# Tuning an antibody Fv against TusC/DsrF

The target is the sulfur relay protein TusC/DsrF from Spongiibacter, and the binder is an antibody Fv.

Target sequence: MKFLYIFSQPPYSSPIAKAALDMALASAAFDQDVSLAFVGEGLLQLIQHQQPSGPHKKSQLGAINALPLYDISQVYYLQKDLAQLGLHADTLVKHASGLDQAGLQRLIAQSERVQSF

Starting design: VH: EVQLQESGPSLVKPSQTLSLTCSVTGDSIASDYWSWIRKFPGNKLEYMGYILRFGLIYYHPSLKSRISITRDTSKNQHYLQLSSVTTEDTATYYCANLVDFYWGEGTLVTVSA VL: DIVLTQSPATLSVTPGDSVSLSCRASQSVGSQLHWYQQKSHESPRLLIKYVDELDSGIPSRFSGSGSGTDFTLSINSVETEDFGMYFCQQNVGRQITFGGGTKLEIK

In silico complex, binder last:
């Protein structure tokens, strides 16, 4: 089954971001075809060069960097939200790819299950 | 500070099962991604396998018939068992978290009659 | 399996020399490539993660570059403490592999 998980929440101090990522990881562990899309403040979960503070924040970035071990290779972010946050793509983890709005719409249409957080 | 420490026998006889424990201590645990690596006398590193959250396990194909990786989260420990060992299994064994890049100190295990 | 081929196997240098160590992957590993140093009787020490991110506490004379299948670890002005083994490691997908290593030794 083809799942799309859409993340809109920042990683820091939010239980929602961790819980949502855990659901995606669990789906992949049960052999589902999982794609991830980060939108809005969710893009903050993908920042590679942050100074980690506290175990919770480090655990979220660690889980993002562990995606290949779960065989999750389709990791995307919405390009317009990157620009709106004032971020450069070089600050994000290198295994995430940018989508424009049309790309995100196609990804949604191709997915059998879509969950947004 | 997170610390990983391997323990177990340093000498194992051929055909026996090699059993090692990795104990995790410190203010926080690099907690979800447990792996075993070994280094052979010729400085070759081999990734043996890992256990992840939700019970996802991966073993190197060459070891799949002989390896078991398990964990006890209440003790902050994970375990390696390698059955039917031969002298070719002589190596330094490491536990590691290769997501957060923590390594144990390593323990030399010699397989000899 | 993705094979990582490191070259040269042994590199003999004088302190102060600048050197480059090669790691070539049998298929693309994207940016999922890391470099370790290992001295005798010690655990591997992470130097560089994700091709070019210097790990905390690692001297700035170390740097990484490359993409896809061809990667380089560079040491600008080798110091006596830099001698030892250097390994590359990839984690594309689930099958993690290490390179065969490069021994950096004093001439």
């Amino acid at each position: 089954m083809k799942f799309l998980y859409i993340f809109s929440q920042p990683p820091y101090s939010s239980p929602i971001a961790k819980a949502a990522l855990d659901m995606a990881l669990a789906s992949a562990a049960f052999d589902q075809d999982v794609s991830l899309a980060f939108v809005g403040e969710g893009l903050l979960q993908l920042i590679q060069h942050q100074q980690p503070s506290g175990p919770h924040k480090k655990s979220q970035l660690g889980a993002i960097n562990a995606l290949p071990l779960y065989d999750i290779s389709q990791v995307y972010y919405l390009q317009k939200d990157l620009a709106q946050l004032g971020l450069h793509a070089d600050t994000l983890v290198k295994h995430a790819s940018g989508l424009d709005q049309a790309g995100l719409q196609r990804l949604i249409a191709q997915s059998e299950r879509v969950q947004s957080f | 500070e997170v610390q990983l420490q391997e323990s177990g026998p340093s000498l194992v006889k051929p055909s026996q099962t090699l059993s090692l424990t990795c104990s995790v201590t410190g203010d926080s645990i690099a907690s979800d991604y447990w792996s075993w690596i070994r280094k052979f006398p010729g400085n070759k590193l081999e990734y043996m396998g890992y256990i992840l959250r939700f019970g996802l396990i991966y073993y190197h194909p060459s070891l799949k018939s002989r390896i078991s990786i398990t964990r006890d989260t209440s003790k902050n420990q994970h375990y390696l068992q390698l059955s039917s060992v031969t002298t070719e299994d002589t190596a330094t064994y490491y536990c590691a978290n290769l997501v957060d890049f923590y390594w144990g100190e390593g323990t030399l295990v010699t397989v000899s009659a | 399996d993705i094979v990582l081929t490191q070259s040269p196997a042994t590199l003999s240098v004088t302190p102060g020399d600048s050197v480059s160590l090669s790691c070539r992957a049998s298929q693309s590993v994207g940016s999922q490539l890391h470099w370790y140093q290992q001295k005798s009787h010690e655990s591997p020490r992470l130097l560089i993660k994700y091709v070019d991110e210097l790990d905390s506490g690692i001297p700035s004379r170390f740097s990484g570059s490359g993409s896809g299948t061809d990667f380089t670890l560079s040491i600008n002005s080798v110091e006596t403490e830099d001698f030892g083994m250097y390994f590359c490691q990839q984690n594309v997908g689930r099958q993690i592999t290490f390179g065969g290593g490069t021994k950096l030794e004093i001439k």

Binder residues are marked VH or VL, and unmarked residues belong to the target. Numbering runs sequentially along each chain.

In the starting design, CDR-H2 lies against target helices: VH F54 rests on D22, L25 and A26, VH R53 forms a salt bridge with D22, and VH Y50, VH L52 and VH L56 gather around L69 and Y70. CDR-H3 reaches K58, G62 and A66. The light chain meets Q48, H49, L69 and K94, with a salt bridge from VL D52 to K94.

Every structure and outcome here reflects a computed view of the interface, not a lab measurement. Each variant is built on and compared with the best design so far, called the reference.

## VH Y33->L and VL E53->D

VH Y33, in CDR-H1, rests against A66. VL E53, in CDR-L2, hydrogen-bonds to Q48 and touches H49. Next to the starting design, this variant is predicted to bind better, and it becomes the reference.

VH L33 now meets L69, while the shorter VL D53 only grazes Q48. Pairing two hydrophobic leucines may help, but neither mutation is tested alone.

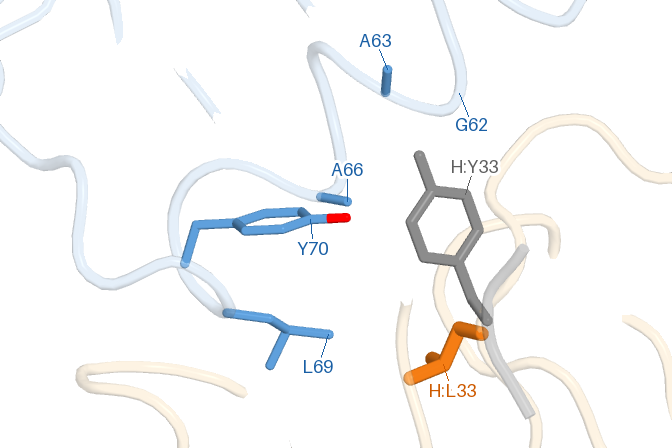
VH Y33->L near G62, A66, L69 and Y70, with the old side chain gray, the new one orange and target residues blue. Dashes in these pictures mark polar contacts in a single prediction; the description keeps to bonds found in a majority of the models.

## VH S31->A

VH S31, in CDR-H1, touches G62. Alanine likely makes the binder neither tighter nor looser, so the reference stays.

The G62 contact disappears, while VH L52 picks up L69 and VL D53 bonds to H49. The serine hydroxyl seems dispensable.

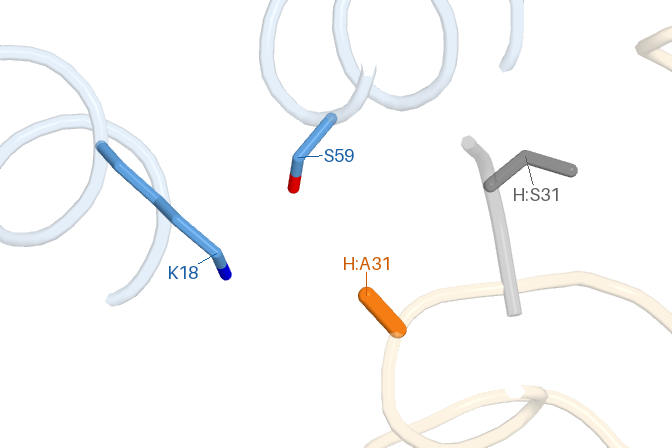
VH S31->A near K18 and S59, with the old binder laid onto the new pose.

## VL R94->N

VL R94, in CDR-L3, lies along L69 and D71 and shares a backbone hydrogen bond with P68. The complex bearing asparagine is likely far looser than the reference complex.

VL N94 keeps only a faint touch on L69. Arginine's length and positive charge probably suit the region around acidic D71 and help position the loop's backbone.

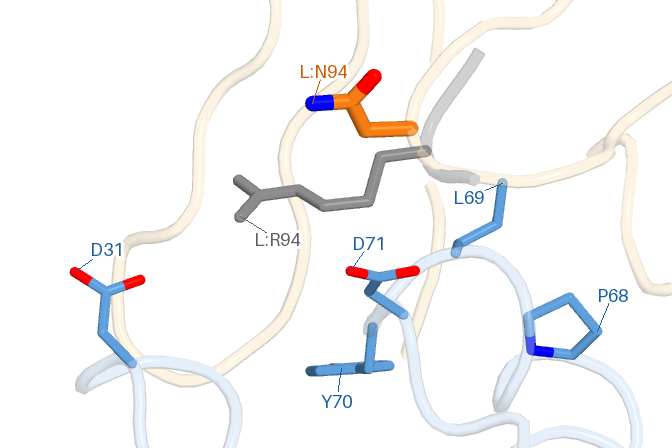
VL R94->N near D31, P68, L69 and D71.

## VH V99->I and VL Q32->N

VH V99, in CDR-H3, contacts N65 and A66, and VL Q32, in CDR-L1, leans on P68. The prediction flags a possible affinity loss.

The larger isoleucine adds G62 and L69, but the shorter asparagine lets go of P68, and VH F54 leaves Y70. Those losses may outweigh the extra packing.

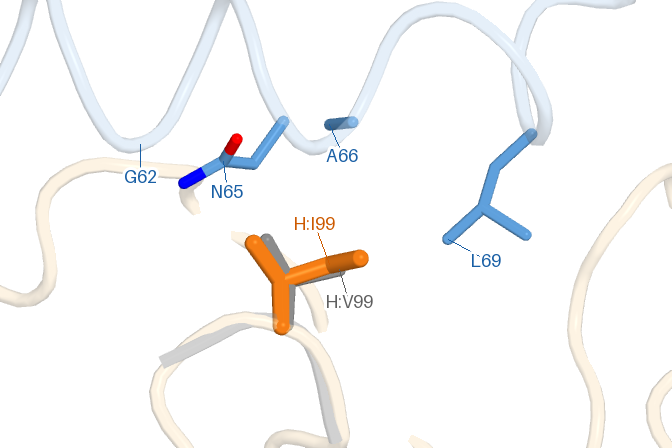
VH V99->I among G62, N65, A66 and L69.

## VH S31->G

This mutation removes the side chain of VH S31, which touches G62. The variant is predicted to bind worse than the reference.

Glycine makes no lasting contact, and VH L56 loses Y70. Alanine also gives up G62 without a predicted penalty, so glycine's added flexibility is the likelier cause.

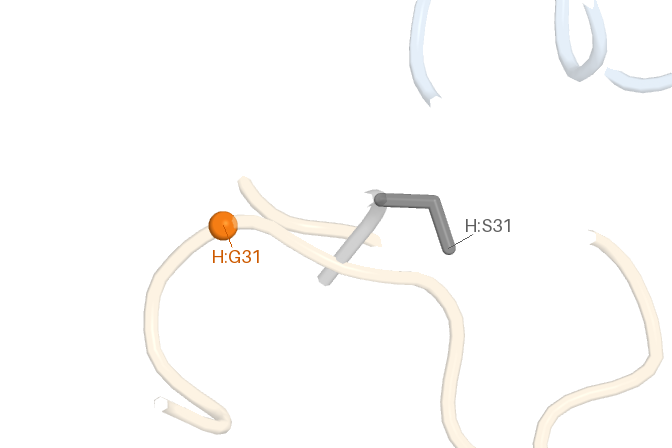
VH S31->G, with the old binder laid onto the new pose and no target residue close enough to draw.

## VH L33->S and VH F54->N

VH L33 touches L69, while VH F54 spreads across D22, L25, A26, A29 and Y70. Together, these mutations likely make a much looser binder.

Serine hardly reaches L69, and asparagine retains only Y70. Small polar groups probably cannot cover this largely hydrophobic surface, though each mutation's share is unknown.

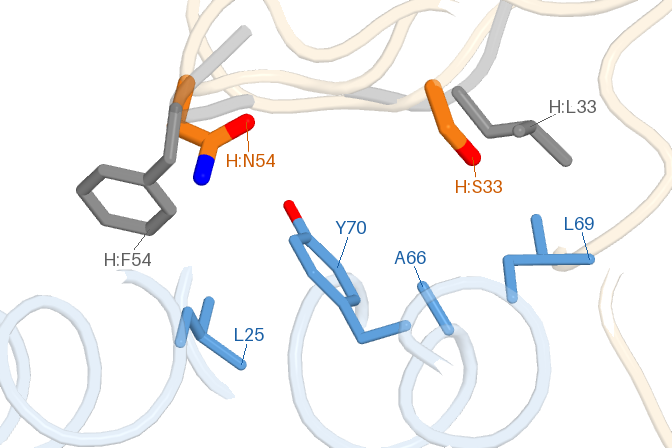
VH F54->N and VH L33->S near L25, A66, L69 and Y70, with the old binder overlaid on the new pose.

## VH S31->W and VL D52->Q

VH S31 sits against G62, and VL D52, in CDR-L2, pairs with K94. The resulting complex is likely looser than with the reference.

Despite its bulk, tryptophan merely brushes S59, and neutral glutamine finds no stable partner. The lost salt bridge is a plausible cause, although tryptophan may contribute.

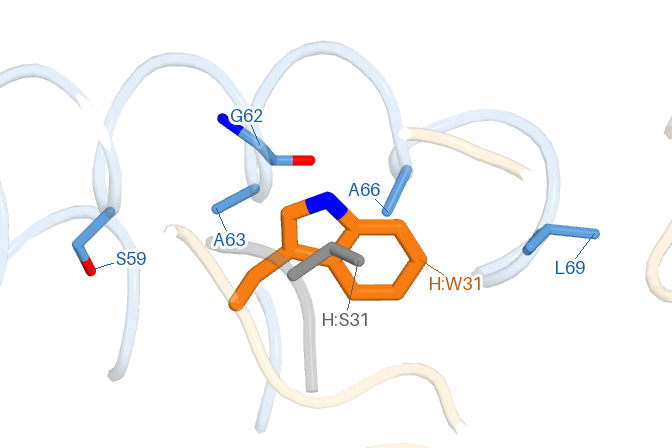
VH S31->W near S59, G62, A63 and A66.

## VH R53->Y and VH L56->F

VH R53 pairs with D22 but also lies near the like-charged K18. VH L56 contacts A29 and Y70. The modelled result points to a loss of affinity.

The pose shifts, with tyrosine against D22 and the new phenylalanine keeping only A29. Between them, VH F54 loses D22 and Y70, suggesting that the added rings disturb the loop's fit.

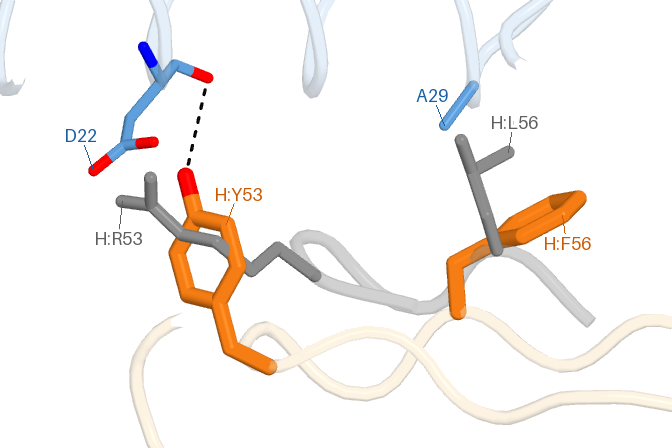
VH R53->Y and VH L56->F near D22 and A29, with the old binder overlaid on the new pose.

## VH Y50->F and VH F54->Y

VH Y50, resting on L69, loses a hydroxyl. VH F54, against D22, L25, A26, A29 and Y70, gains one. Next to the reference, this variant is predicted to bind far worse.

VH F50 scarcely meets L69. VH Y54 hydrogen-bonds to the D22 backbone and keeps L25 and A26, but loses A29 and Y70. The new bond apparently cannot repay the packing lost across both sites.

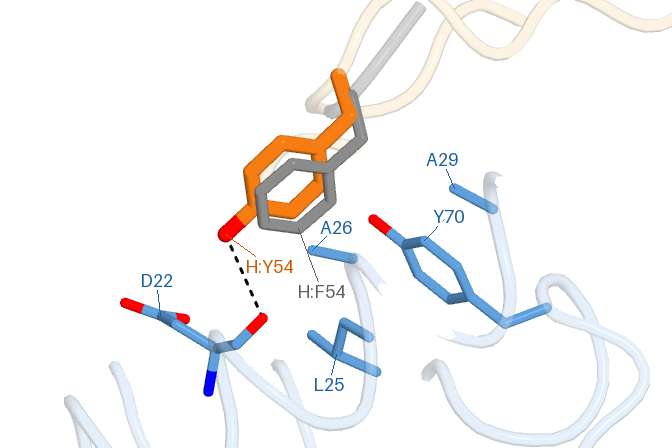
VH F54->Y among D22, L25, A26, A29 and Y70.

## VH R53->Y and VL Q32->E

VH R53 forms the salt bridge to D22, and VL Q32 touches P68. These mutations likely make the binder far looser than the reference.

Tyrosine hydrogen-bonds to D22 and glutamate keeps P68, but VH L56 loses Y70 and VL R94 loses D71. Both mutations make the binder more negative, which may suit a site bearing D22 and D71 poorly.

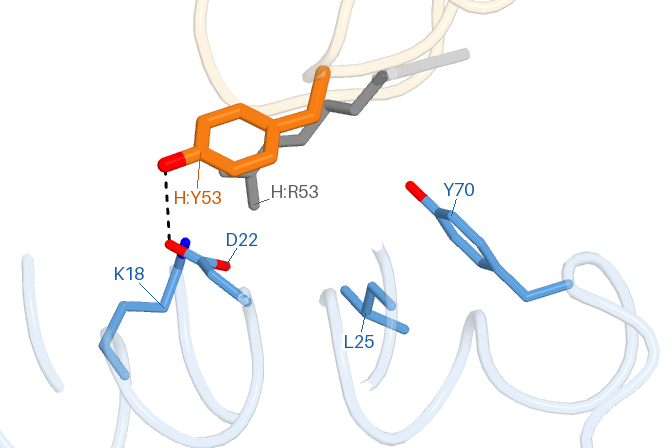
VH R53->Y near K18, D22, L25 and Y70.

## VH L52->I and VL Y50->L

VH L52 lies against Y70, while VL Y50, in CDR-L2, skims N65 and K94. The complex with both mutations is likely looser than the reference complex.

Isoleucine keeps Y70, leucine settles on N65, and VH D27 gains a salt bridge to K58. However, VH F54 and VH L56 both lose Y70, perhaps because isoleucine branches closer to the backbone and nudges its neighbors.

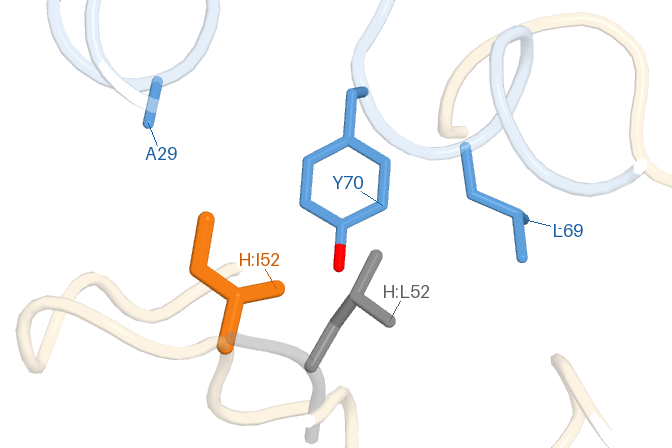
VH L52->I beside A29, L69 and Y70.

## VH L52->V and VL R94->S

VH L52 contacts Y70, and VL R94 engages P68, L69 and D71. The prediction flags a possible large affinity loss.

Valine still reaches Y70, but serine loses the backbone bond to P68 and only grazes that stretch. This echoes VL R94->N and suggests that short side chains cannot replace the arginine, though valine may add to the cost.

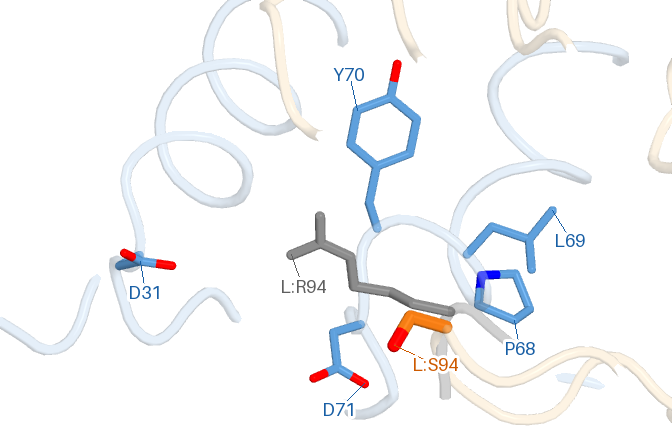
VL R94->S near D31, P68, L69 and D71.

## VH L33->D and VL G93->R

VH L33 rests on L69, and VL G93, in CDR-L3, has only glancing contact with P68 and D71. This variant is predicted to bind better than the reference, and both mutations carry forward.

Aspartate hydrogen-bonds to Y70. Arginine lies against D71 and makes a backbone hydrogen bond with P68. Elsewhere, VH Y102 bonds to K58, while VH R53 gives up its D22 salt bridge. Either a polar partner for Y70 or a positive charge near D71 could explain the gain.

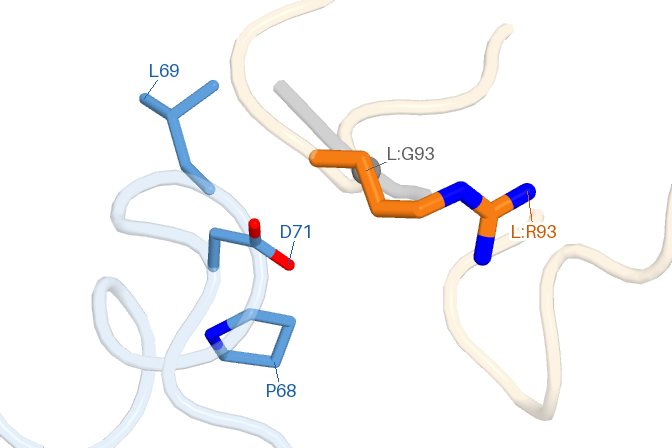
VL G93->R beside P68, L69 and D71.

## VL V92->T

VL V92, in CDR-L3, lightly brushes P68 and L69. Threonine likely leaves binding neither tighter nor looser, and it is not kept.

Similar in shape but polar, it contacts P68 and hydrogen-bonds to its backbone. Meanwhile VL R93 loses D71 and VL I96 loses L69, so the changes may cancel.

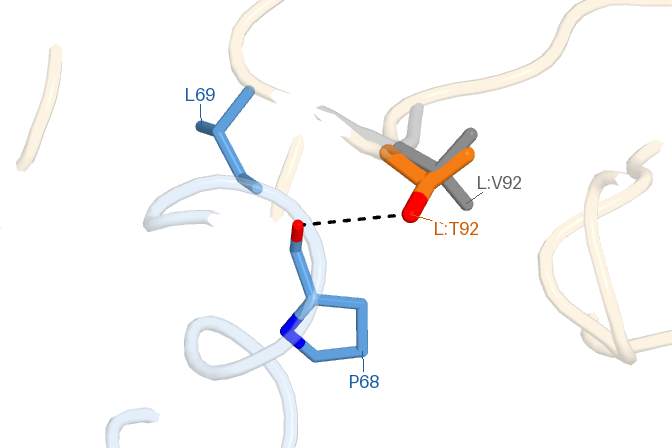
VL V92->T beside P68 and L69.

## VH S31->N and VH R53->Y

In the current reference, VH S31 has no lasting target contact, and VH R53 hydrogen-bonds to Y70. The complex bearing both mutations is likely looser.

Asparagine also finds no partner. Tyrosine trades Y70 for a hydrogen bond to D22 and contact with L25, while VH Y102 loses K58 and VL I96 loses L69. The tyrosine seems the likelier cause.

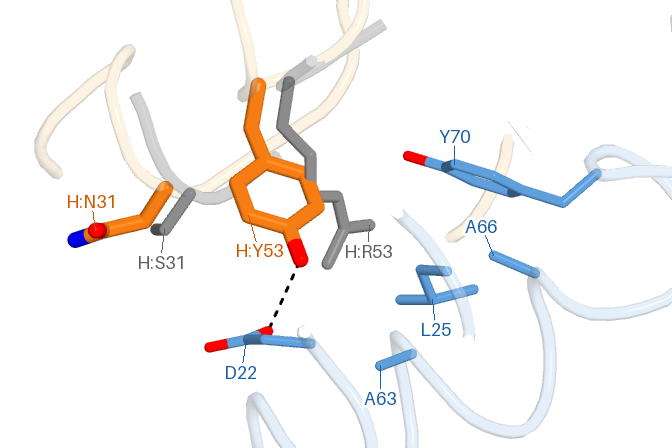
VH R53->Y and VH S31->N near D22, L25, A66 and Y70.

## VH R53->Y

Here only VH R53, with its hydrogen bond to Y70, is replaced. The modelled result points to an affinity loss.

Tyrosine again bonds to D22, and VL I96 again loses L69. Every variant carrying this tyrosine fares worse, whether or not its reference has the D22 salt bridge. Arginine's flexible reach or overall charge may therefore matter more than any single pairing.

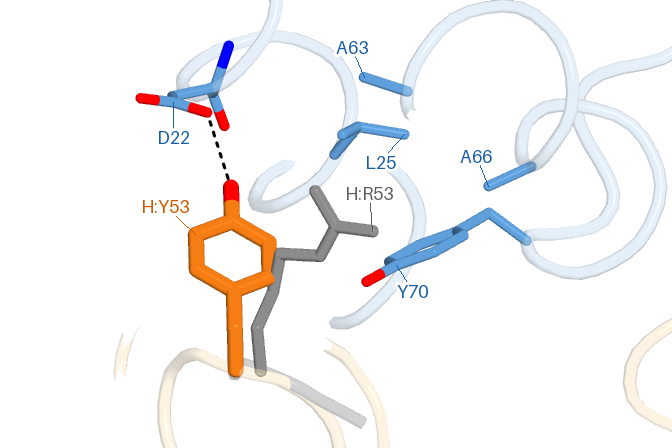
VH R53->Y near D22, L25, A63, A66 and Y70.

## VL Y50->L

VL Y50 now rests against N65. With leucine there, the variant is predicted to bind about as well as the reference, which stays.

Leucine keeps N65, VL Q32 bonds to the N65 backbone, and VH R53 regains D22, while packing slips at VH F54, VH V99 and VL R93. The aromatic ring appears optional here.

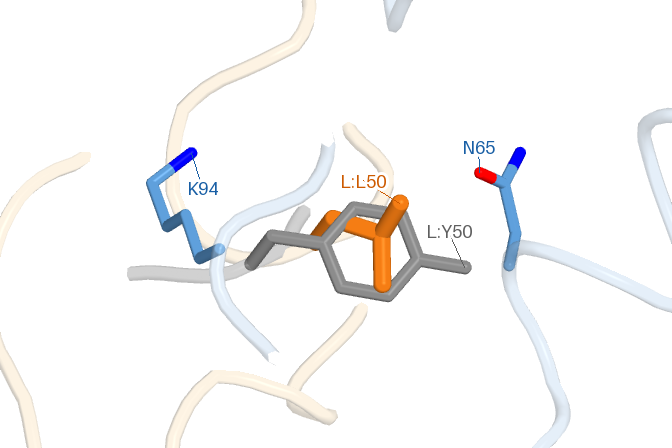
VL Y50->L near N65 and K94.

## VL N91->Y

VL N91, in CDR-L3, only just reaches P68 and L69. Tyrosine likely makes a tighter binder, and this variant becomes the reference.

VL Y91 covers P68 and L69, hydrogen-bonds to the N65 backbone, and forms a backbone-to-backbone bond with L69. VL Q32 gains a bond to H95, although VH Y102 releases K58. Tyrosine probably fits because it offers both a broad nonpolar face and a far-reaching hydroxyl.

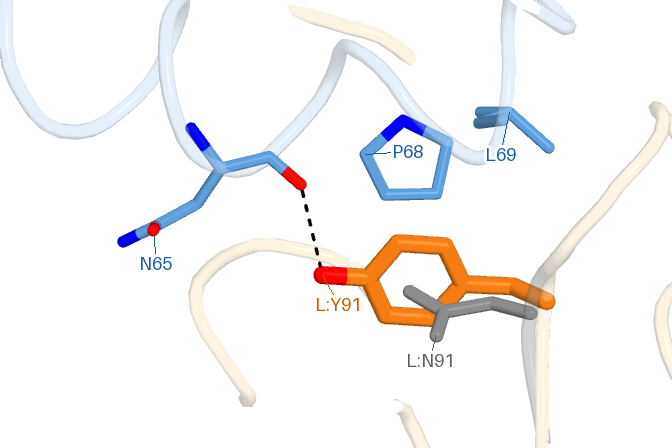
VL N91->Y beside N65, P68 and L69.

## The final design

The best design carries VH Y33->D (by way of leucine), VL E53->D, VL N91->Y and VL G93->R. It is predicted to bind far better than the start, and its interface is modelled with confidence.

Final design: VH: EVQLQESGPSLVKPSQTLSLTCSVTGDSIASDDWSWIRKFPGNKLEYMGYILRFGLIYYHPSLKSRISITRDTSKNQHYLQLSSVTTEDTATYYCANLVDFYWGEGTLVTVSA VL: DIVLTQSPATLSVTPGDSVSLSCRASQSVGSQLHWYQQKSHESPRLLIKYVDDLDSGIPSRFSGSGSGTDFTLSINSVETEDFGMYFCQQYVRRQITFGGGTKLEIK

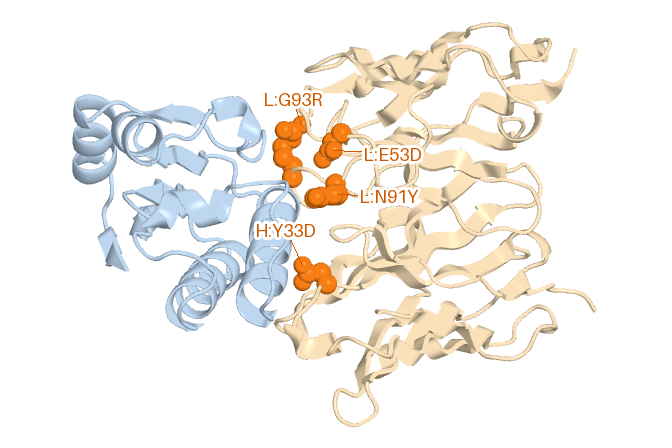
The final complex, with the target pale blue, the binder pale orange and side chains that differ from the start as orange spheres.

## What this target wants

The predictions favor a close grip on the target's N65 to D71 stretch, combining packing with backbone hydrogen bonds. CDR-L3 supplies much of it. VL Y91 is the one gain traced to a single mutation, and long, positive VL R94 ends up bonded to the A28 and L69 backbones and salt-bridged to D31. VL R93 beside D71 and VH D33 beside Y70 are favored as a pair.

In CDR-H2, the predictions favor hydrophobic VH F54 over L25 and A26, flanked by VH L52 and VH L56, with VH Y50 on L69. At the light chain's edge, they favor acidic VL D52 opposite K94. The evidence for these positions comes from paired mutations, so it is less certain.

The changes to avoid are short polar replacements for VL R94, tyrosine for VH R53, glycine for VH S31 and, probably, added polarity at VH F54. VH S31->A, VL V92->T and VL Y50->L appear tolerated but bring no predicted gain.